The target is a bacterial S1 motif domain-containing protein.

Target sequence: MKIDPEKIKDVIGKGGATIRQITEESGATVDIENDGKVTIAAVDKAQADMAKRMIEDLTAEPEIGRIYDGVVARVLDFGAFVTFMPGKDGLVHISQLQDQRVEKTSDVVSEGDQVRVKLLEIDRQGKVRLTMKPSELGE

Starting nanobody, numbered sequentially along the chain: QVQLQESGGGLVEAGGSLRLSCLGSGLTSSILEMGWFRQAPGKEREFVASIDIKGSTTNYADSVKGRFTISRDNAKNTVYLQMSSLKPEDTAVYYCAGLDRSWSVVWGQGTQVTVSS

The two are predicted to dock like this:
């Protein structure tokens, strides 16, 4: 398989921690070349497929307009901080929590809640804004 | 570090108007969004209005929509809340807040708004 060379550091991780975890959990051997070529060696297809999925999840790009299943990581006065992809999070602004009036974020969500969010925008610094409004989710 | 200072609070009769100001100082370039919150006695703090760093996107609580306007003057590092058609239920301490790029909130010290009937 091949990944964006800019994503190689995300697959390797700090001090090689992420690529070691992929190897340990999948049982596969993973080799990455400077051009983004990834070689996965395993004793069976199930191990290779697991390593492939773990790498694909780490290298996926957030897509504007896509709906994700996320987890509320923090409840803030401005809204809810939601993890919508492994290692990626964004803000559901208080105005985006539901179609009705919301006075406080904590009235609608709590830390650890599983929520559906739609990606609205990504700014130049990679900060993600999300919505939970039923009307935006096609509900 | 960012510091926020509110001004413009006071006593006003119902139906009247006030303009609140929030002056930012320090590393204000780290702020993604500015907002106003309010806390009435014995109640929890609630959202009032917000404006993004570019001034292009504004949000309002339903209770103030059509009566309050948030704006900013980037040259002065100042955010305003123009309040009109004020009601006794708008009585509260009003806080300016900034949402930092680290997803943390910076608060001002608050300014009292009292609306008499």
């Amino acid at each position: 398989m091949k990944i964006d060379p800019e994503k190689i550091k995300d697959v390797i991780g700090k001090g090689g921690a992420t690529i070691r975890q992929i190897t340990e959990e999948s049982g596969a051997t993973v080799d990455i070349e400077n051009d983004g070529k990834v070689t996965i060696a395993a004793v069976d297809k199930a191990q290779a497929d697991m390593a492939k999925r773990m790498i694909e999840d780490l290298t996926a790009e957030p897509e504007i307009g896509r709906i994700y299943d996320g987890v509320v990581a923090r409840v803030l006065d401005f809204g809810a901080f939601v993890t919508f992809m492994p290692g990626k999070d964004g803000l559901v602004h208080i105005s985006q929590l539901q179609d009705q009036r919301v006075e406080k974020t904590s009235d609608v969500v709590s830390e650890g809640d599983q929520v559906r969010v739609k990606l609205l925008e990504i700014d130049r610094q990679g900060k993600v804004r999300l919505t939970m409004k039923p009307s935006e989710l096609g509900e | 570090q960012v510091q926020l200072q509110e001004s413009g609070g006071g006593l006003v009769e119902a139906g009247g108007s006030l303009r609140l100001s929030c002056l930012g100082s320090g590393l204000t370039s780290s702020i993604l969004e500015m907002g106003w919150f309010r806390q009435a006695p014995g109640k929890e703090r609630e959202f009032v209005a917000s404006i993004d760093i570019k001034g292009s996107t504004t949000n309002y609580a339903d209770s103030v929509k059509g009566r309050f306007t948030i704006s900013r003057d980037n040259a002065k590092n100042t955010v305003y809340l123009q309040m009109s058609s004020l009601k006794p239920e708008d009585t509260a301490v009003y806080y300016c807040a900034g949402l930092d790029r680290s997803w943390s909130v910076v608060w001002g010290q608050g300014t009292q708004v009292t609306v008499s009937s």

All structures and effects on binding described here are computed predictions, presumably reasonable but not measured.

## Design 1: L99Y

Following L99Y, the target is predicted to be bound less well than by the starting nanobody. Binder Leu99, in CDR3, rests against target Phe78, whereas the tyrosine variant has no reliable modelled pose. The larger, more polar ring may fit poorly there. The starting nanobody remains the running best.

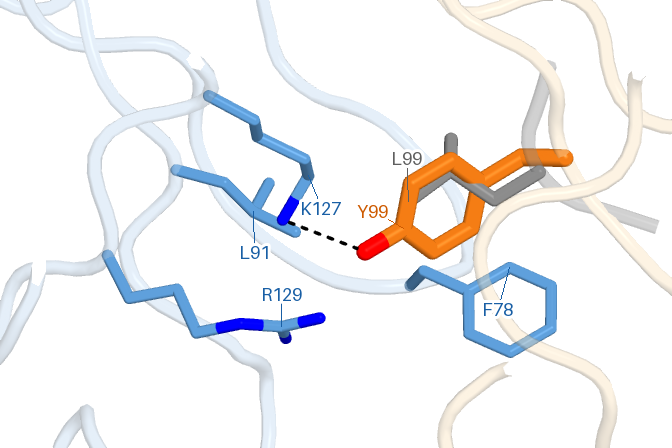
L99Y with target Phe78, Leu91, Lys127 and Arg129, showing the old side chain in gray, the new one in orange and target residues in blue. Here and below, any dashes link polar atoms that lie close in one sampled model; only those that persist from model to model count as bonds in the text.

## Design 2: S50Y

With S50Y swapped in, the nanobody ends up a far weaker predicted binder. Ser50, in CDR2, hydrogen-bonds to target His93, and the variant cannot be placed with confidence. Tyrosine keeps a hydroxyl but holds it much farther out, probably too far for this space.

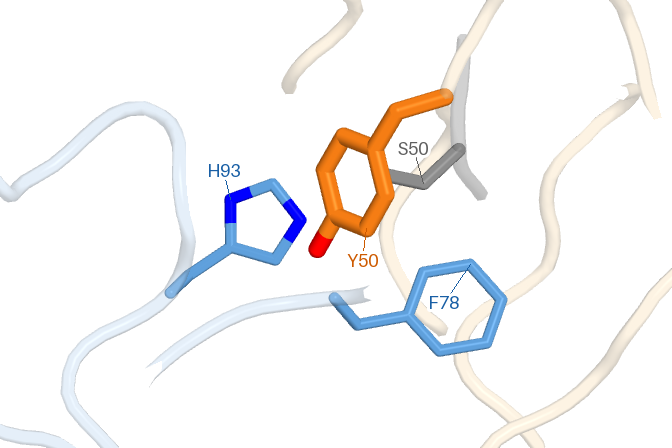
S50Y with target Phe78 and His93.

## Design 3: W103E and S104N

The W103E and S104N mutations boost predicted affinity for the target. In CDR3, Trp103 lies against target Phe81, Leu91 and Lys127 and makes a backbone hydrogen bond to Arg74. Glu103 keeps that bond and the Phe81 contact, gives up Leu91 and forms a salt bridge with Lys127, although it sits near the target's like-charged Asp89. Binder Ser104 has no steady contact, and Asn104 only grazes target Arg74.

Elsewhere, binder Leu99 gains contact with target Phe81 and binder Val105 with target Leu76, while framework Phe47 loses its backbone hydrogen bond to the target's Glu103. The salt bridge is a plausible source of the gain, but neither mutation is tested alone. Both are carried forward in the new running best.

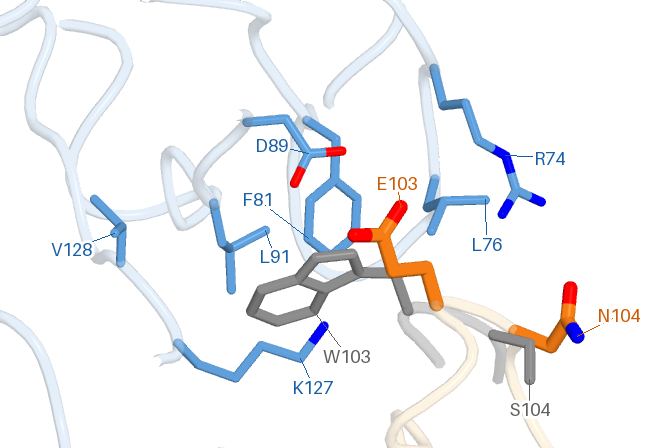
W103E and S104N with target residues including Arg74, Phe81, Asp89, Leu91 and Lys127.

## Design 4: E33L

E33L registers as a possibly neutral change, with predicted affinity about level with the running best. Glu33, in CDR1, touches target Phe78, hydrogen-bonds to His93 and forms a salt bridge with Arg129. Leucine keeps only the Phe78 contact. The polar bonds may therefore do little more than repay the cost of stripping water from a carboxylate. Glu33 is retained.

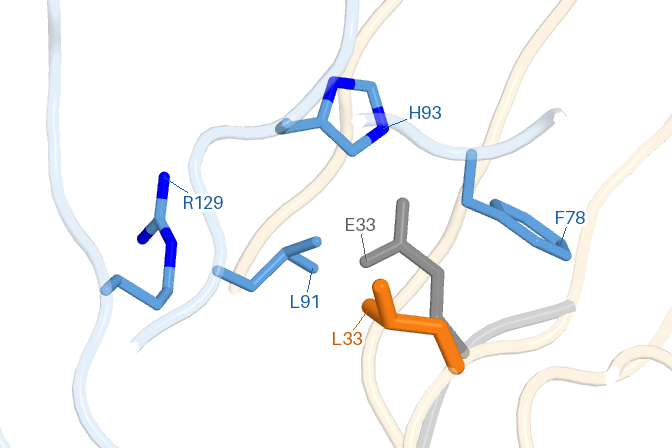
E33L with target Phe78, Leu91, His93 and Arg129.

## Design 5: S102E and E103V

For S102E with E103V, the direction of predicted binding is steeply downward. In the running best, CDR3 Ser102 only brushes target Arg74, while binder Glu103 pairs with target Lys127 and touches Phe81. No dependable pose emerges for the variant. Losing the salt bridge could be responsible, but the new charge at position 102 may also contribute.

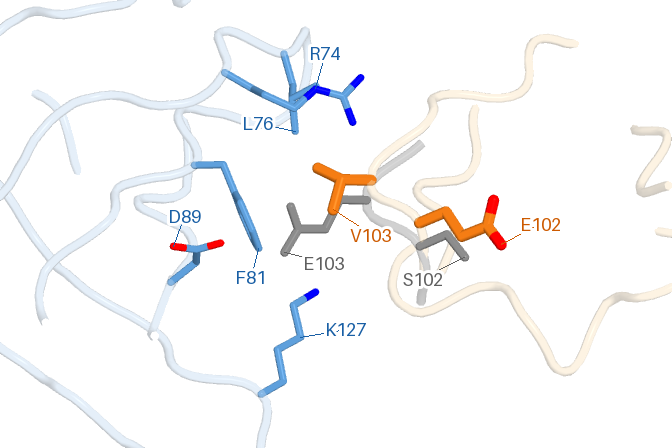
S102E and E103V with target Arg74, Leu76, Phe81, Asp89 and Lys127.

## Design 6: G35D and A97D

It seems that G35D and A97D, placed in the running best, are highly unfavorable to modelled binding. Gly35 in CDR1 lies just within reach of target Phe78, and Ala97 in CDR3 sits against the same residue. The variant's placement is uncertain. Two carboxylates beside a hydrophobic ring would probably be costly to bury and could repel each other.

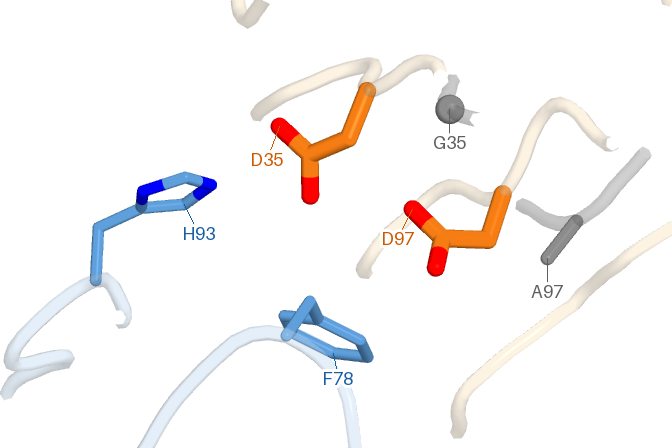
G35D and A97D with target Phe78 and His93.

## Design 7: L32P and N59T

Following L32P and N59T, the target is expected to be bound far less well than by the running best. CDR1 Leu32 contacts target Lys127, and CDR2 Asn59 lies against target His93 and Ser95, hydrogen-bonding to the latter. The new contacts cannot be assigned reliably. Proline may distort CDR1, or the shorter threonine may miss Ser95, and the two effects cannot be separated.

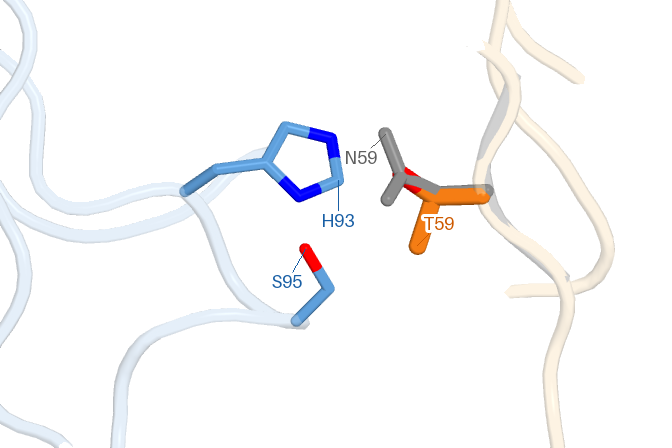
N59T with target His93 and Ser95, with the variant laid onto the earlier design's pose.

## Design 8: A97D and G98Y

Swapping in A97D and G98Y leaves a much weaker predicted binder. Both original CDR3 residues meet target Phe78, Ala97 closely and Gly98 only lightly, and the variant has no well-defined pose. Added charge or bulk near this ring is a likely cause. A97D is shared with design 6, but each time it has a partner that could explain the loss.

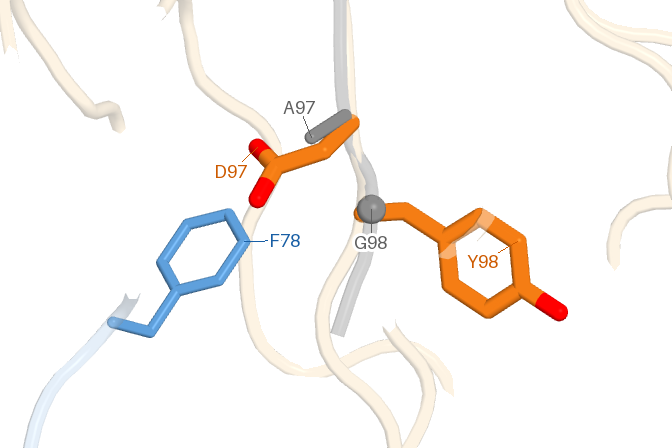
A97D and G98Y with target Phe78, with the variant laid onto the earlier design's pose.

## Design 9: L99I

The L99I mutation severely compromises predicted affinity. Binder Leu99 nestles against target Phe78 and Phe81, while the isoleucine variant cannot be positioned reliably. Because the two side chains match in size and are similarly hydrophobic, shape appears to matter. Branching next to the backbone may spoil the fit to the rings or alter the CDR3 conformation.

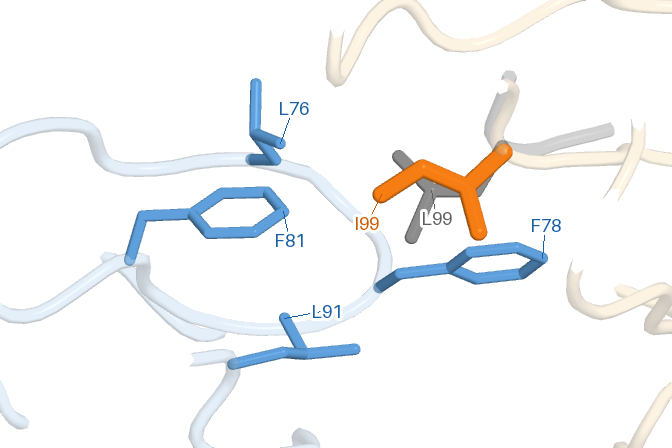
L99I with target Leu76, Phe78, Phe81 and Leu91.

## Design 10: G35L and L99Y

G35L with L99Y signals a possible large loss of affinity in the prediction. Binder Gly35 and Leu99 both border target Phe78, and enlarging them leaves no trustworthy pose, perhaps through crowding. L99Y alone is already unfavorable in the starting nanobody, but the share due to G35L is not isolated.

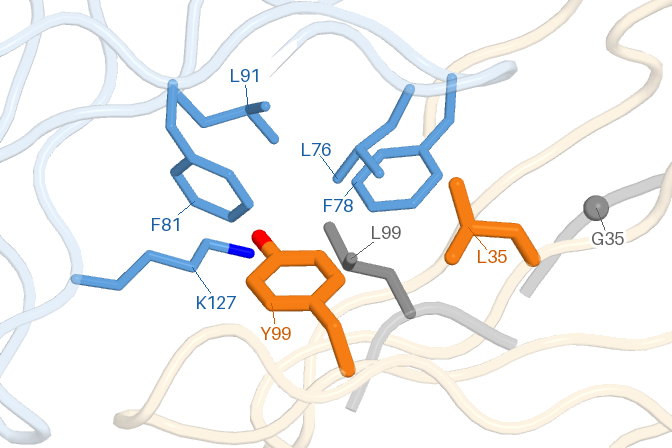
G35L and L99Y with target Leu76, Phe78, Phe81, Leu91 and Lys127.

## Design 11: R101K and V105Y

With R101K and V105Y, computed binding moves sharply downward. In CDR3, binder Arg101 lies along target Gln125, hydrogen-bonds to it and makes a backbone hydrogen bond to Lys127. Binder Val105 contacts target Leu76 and Phe78. The variant's interface is unresolved. Lysine keeps the charge but lacks arginine's flat hydrogen-bonding group, and tyrosine may be too bulky, so either could be at fault.

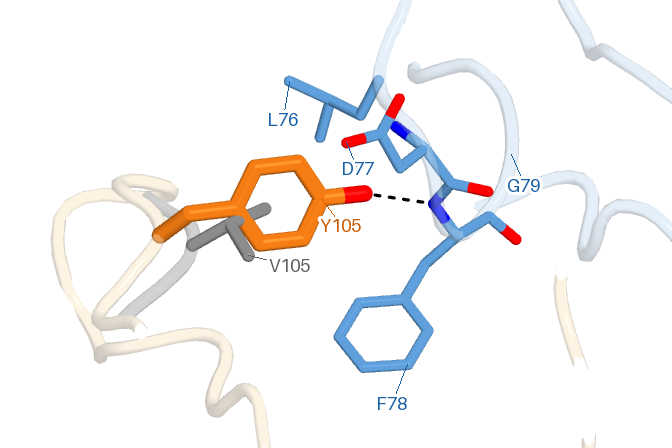
V105Y with target Leu76, Asp77, Phe78 and Gly79.

## Design 12: E103I

Placed in the running best, E103I appears strongly unfavorable to predicted binding. It removes the binder carboxylate that pairs with target Lys127, and no credible pose remains. Isoleucine offers neither glutamate's charge nor the broad aromatic face of the original tryptophan. Its branching near the backbone, shared with the valine of design 5, may also disturb the backbone hydrogen bond to target Arg74.

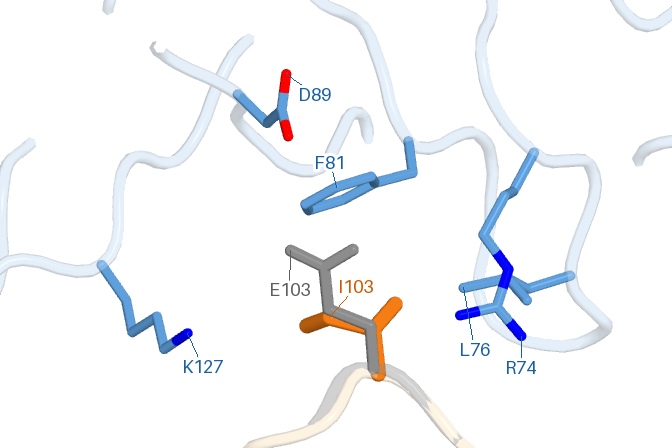
E103I with target Arg74, Leu76, Phe81, Asp89 and Lys127.

## Design 13: L99F

After L99F, the target is predicted to be bound far more weakly than by the running best. Binder Leu99's contacts with target Phe78 and Phe81 give way to an uncertain arrangement. Phenylalanine lacks tyrosine's hydroxyl yet also fares poorly, which suggests that the ring itself does not fit where leucine does.

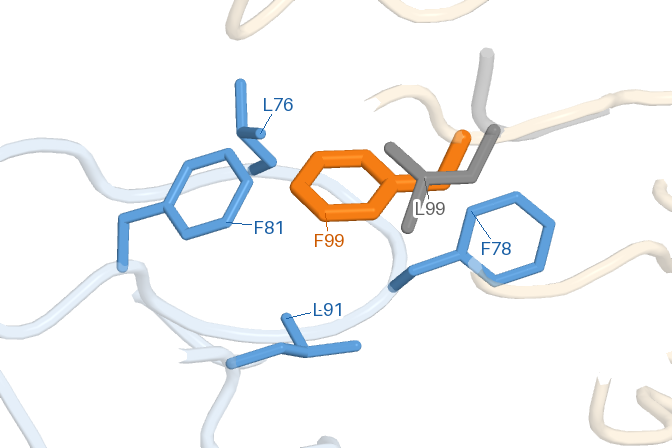
L99F with target Leu76, Phe78, Phe81 and Leu91.

## Design 14: G35Y

With G35Y swapped in, the nanobody ends up a far weaker binder in the model. Binder Gly35 makes only glancing contact with target Phe78, and the variant finds no convincing pose. This single mutation suggests that the light contact does not signal room for a large side chain: glycine may be leaving space that Phe78 or the neighboring binder residues need.

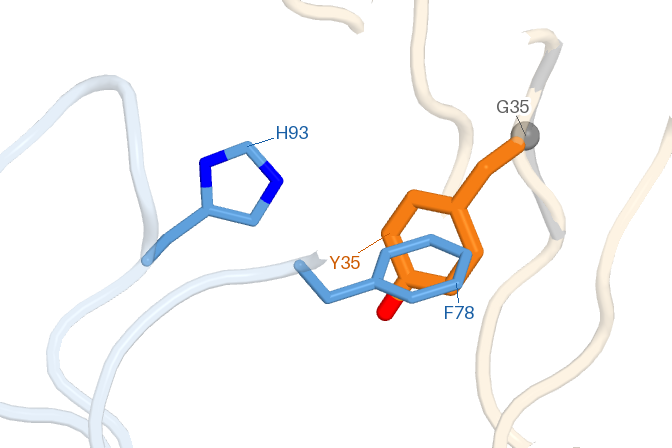
G35Y with target Phe78 and His93, with the variant laid onto the earlier design's pose.

## Design 15: V105E

The V105E mutation raises predicted affinity for the target. Like Val105, binder Glu105 lies against target Leu76 and Phe78, but it also contacts Asp77 and hydrogen-bonds to the backbone of Asp77 and Phe78. The backbone bond between binder Phe47 and target Glu103 also returns.

Glutamate's methylene groups can preserve nonpolar contact while its carboxylate accepts hydrogen bonds from backbone amides. These gains apparently outweigh the nearby negative charge of target Asp77. V105E is carried forward in the new running best.

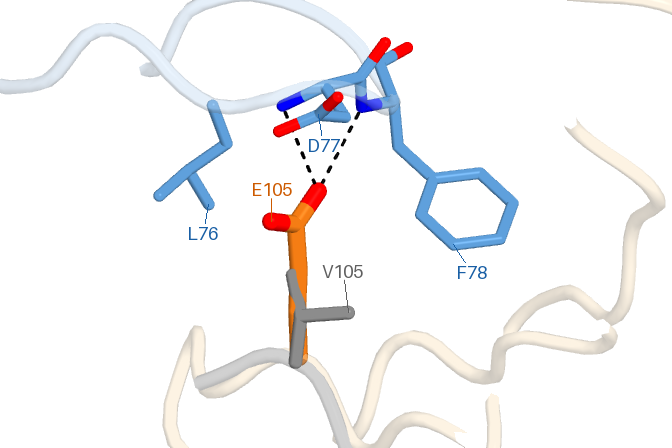
V105E with target Leu76, Asp77 and Phe78.

## Design 16: L32I

L32I registers as possibly inconsequential, with expected affinity about equal to that of the running best. In CDR1, Leu32 leans on target Lys127, whereas Ile32 instead makes a backbone hydrogen bond to target Arg129. One modest contact may simply replace another. Leu32 is retained.

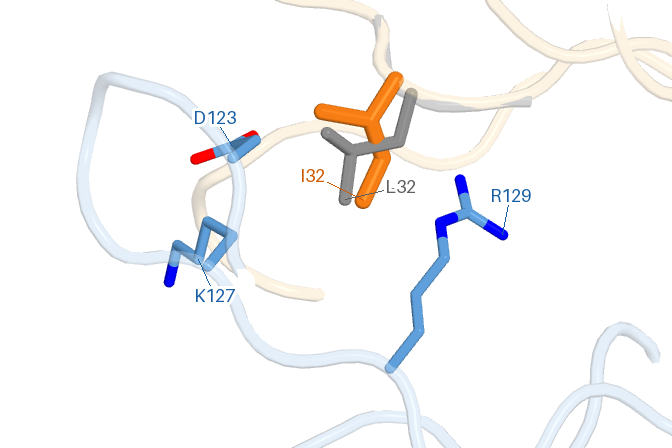
L32I with target Asp123, Lys127 and Arg129.

## Final design and target preferences

The best design overall carries W103E, S104N and V105E: QVQLQESGGGLVEAGGSLRLSCLGSGLTSSILEMGWFRQAPGKEREFVASIDIKGSTTNYADSVKGRFTISRDNAKNTVYLQMSSLKPEDTAVYYCAGLDRSENEVWGQGTQVTVSS

It is predicted to bind far better than the starting nanobody, and its interface is modelled with moderate confidence.

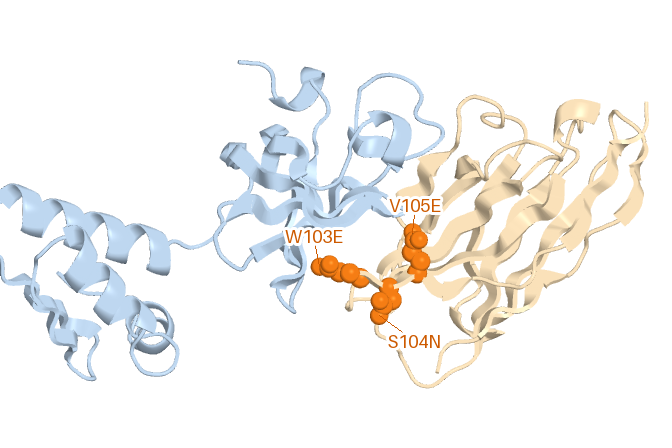
The final complex, with the target in pale blue, the binder in pale orange and the side chains from W103E, S104N and V105E as orange spheres.

The predictions favor a close, largely nonpolar fit around target Phe78, supplied by binder Gly35, Phe37, Ala97 and Leu99. Leucine is preferred to every alternative tried at position 99, and in the final design it also reaches target Phe81 and Leu91.

Beside this patch, they favor two CDR3 glutamates. Binder Glu103 forms salt bridges with target Arg74 and Lys127 in the final model, and binder Glu105 engages the backbone of target Asp77 and Phe78. Binder Ser50, Asn59 and Arg101 provide hydrogen bonds to target His93, Ser95 and Gln125, respectively, and Arg101 also pairs with target Asp123. Framework Glu44 and Arg45 form salt bridges with target Lys104 and Asp77, although their importance is untested.

On the binder, Ile32 and Leu33 are each tolerated without predicted gain. The predictions disfavor tyrosine at positions 35 and 50, aromatic residues at 99, and isoleucine at 99 or 103. Aspartate at 35 or 97 and tyrosine at 98 or 105 also look best avoided, though that evidence comes only from paired mutations.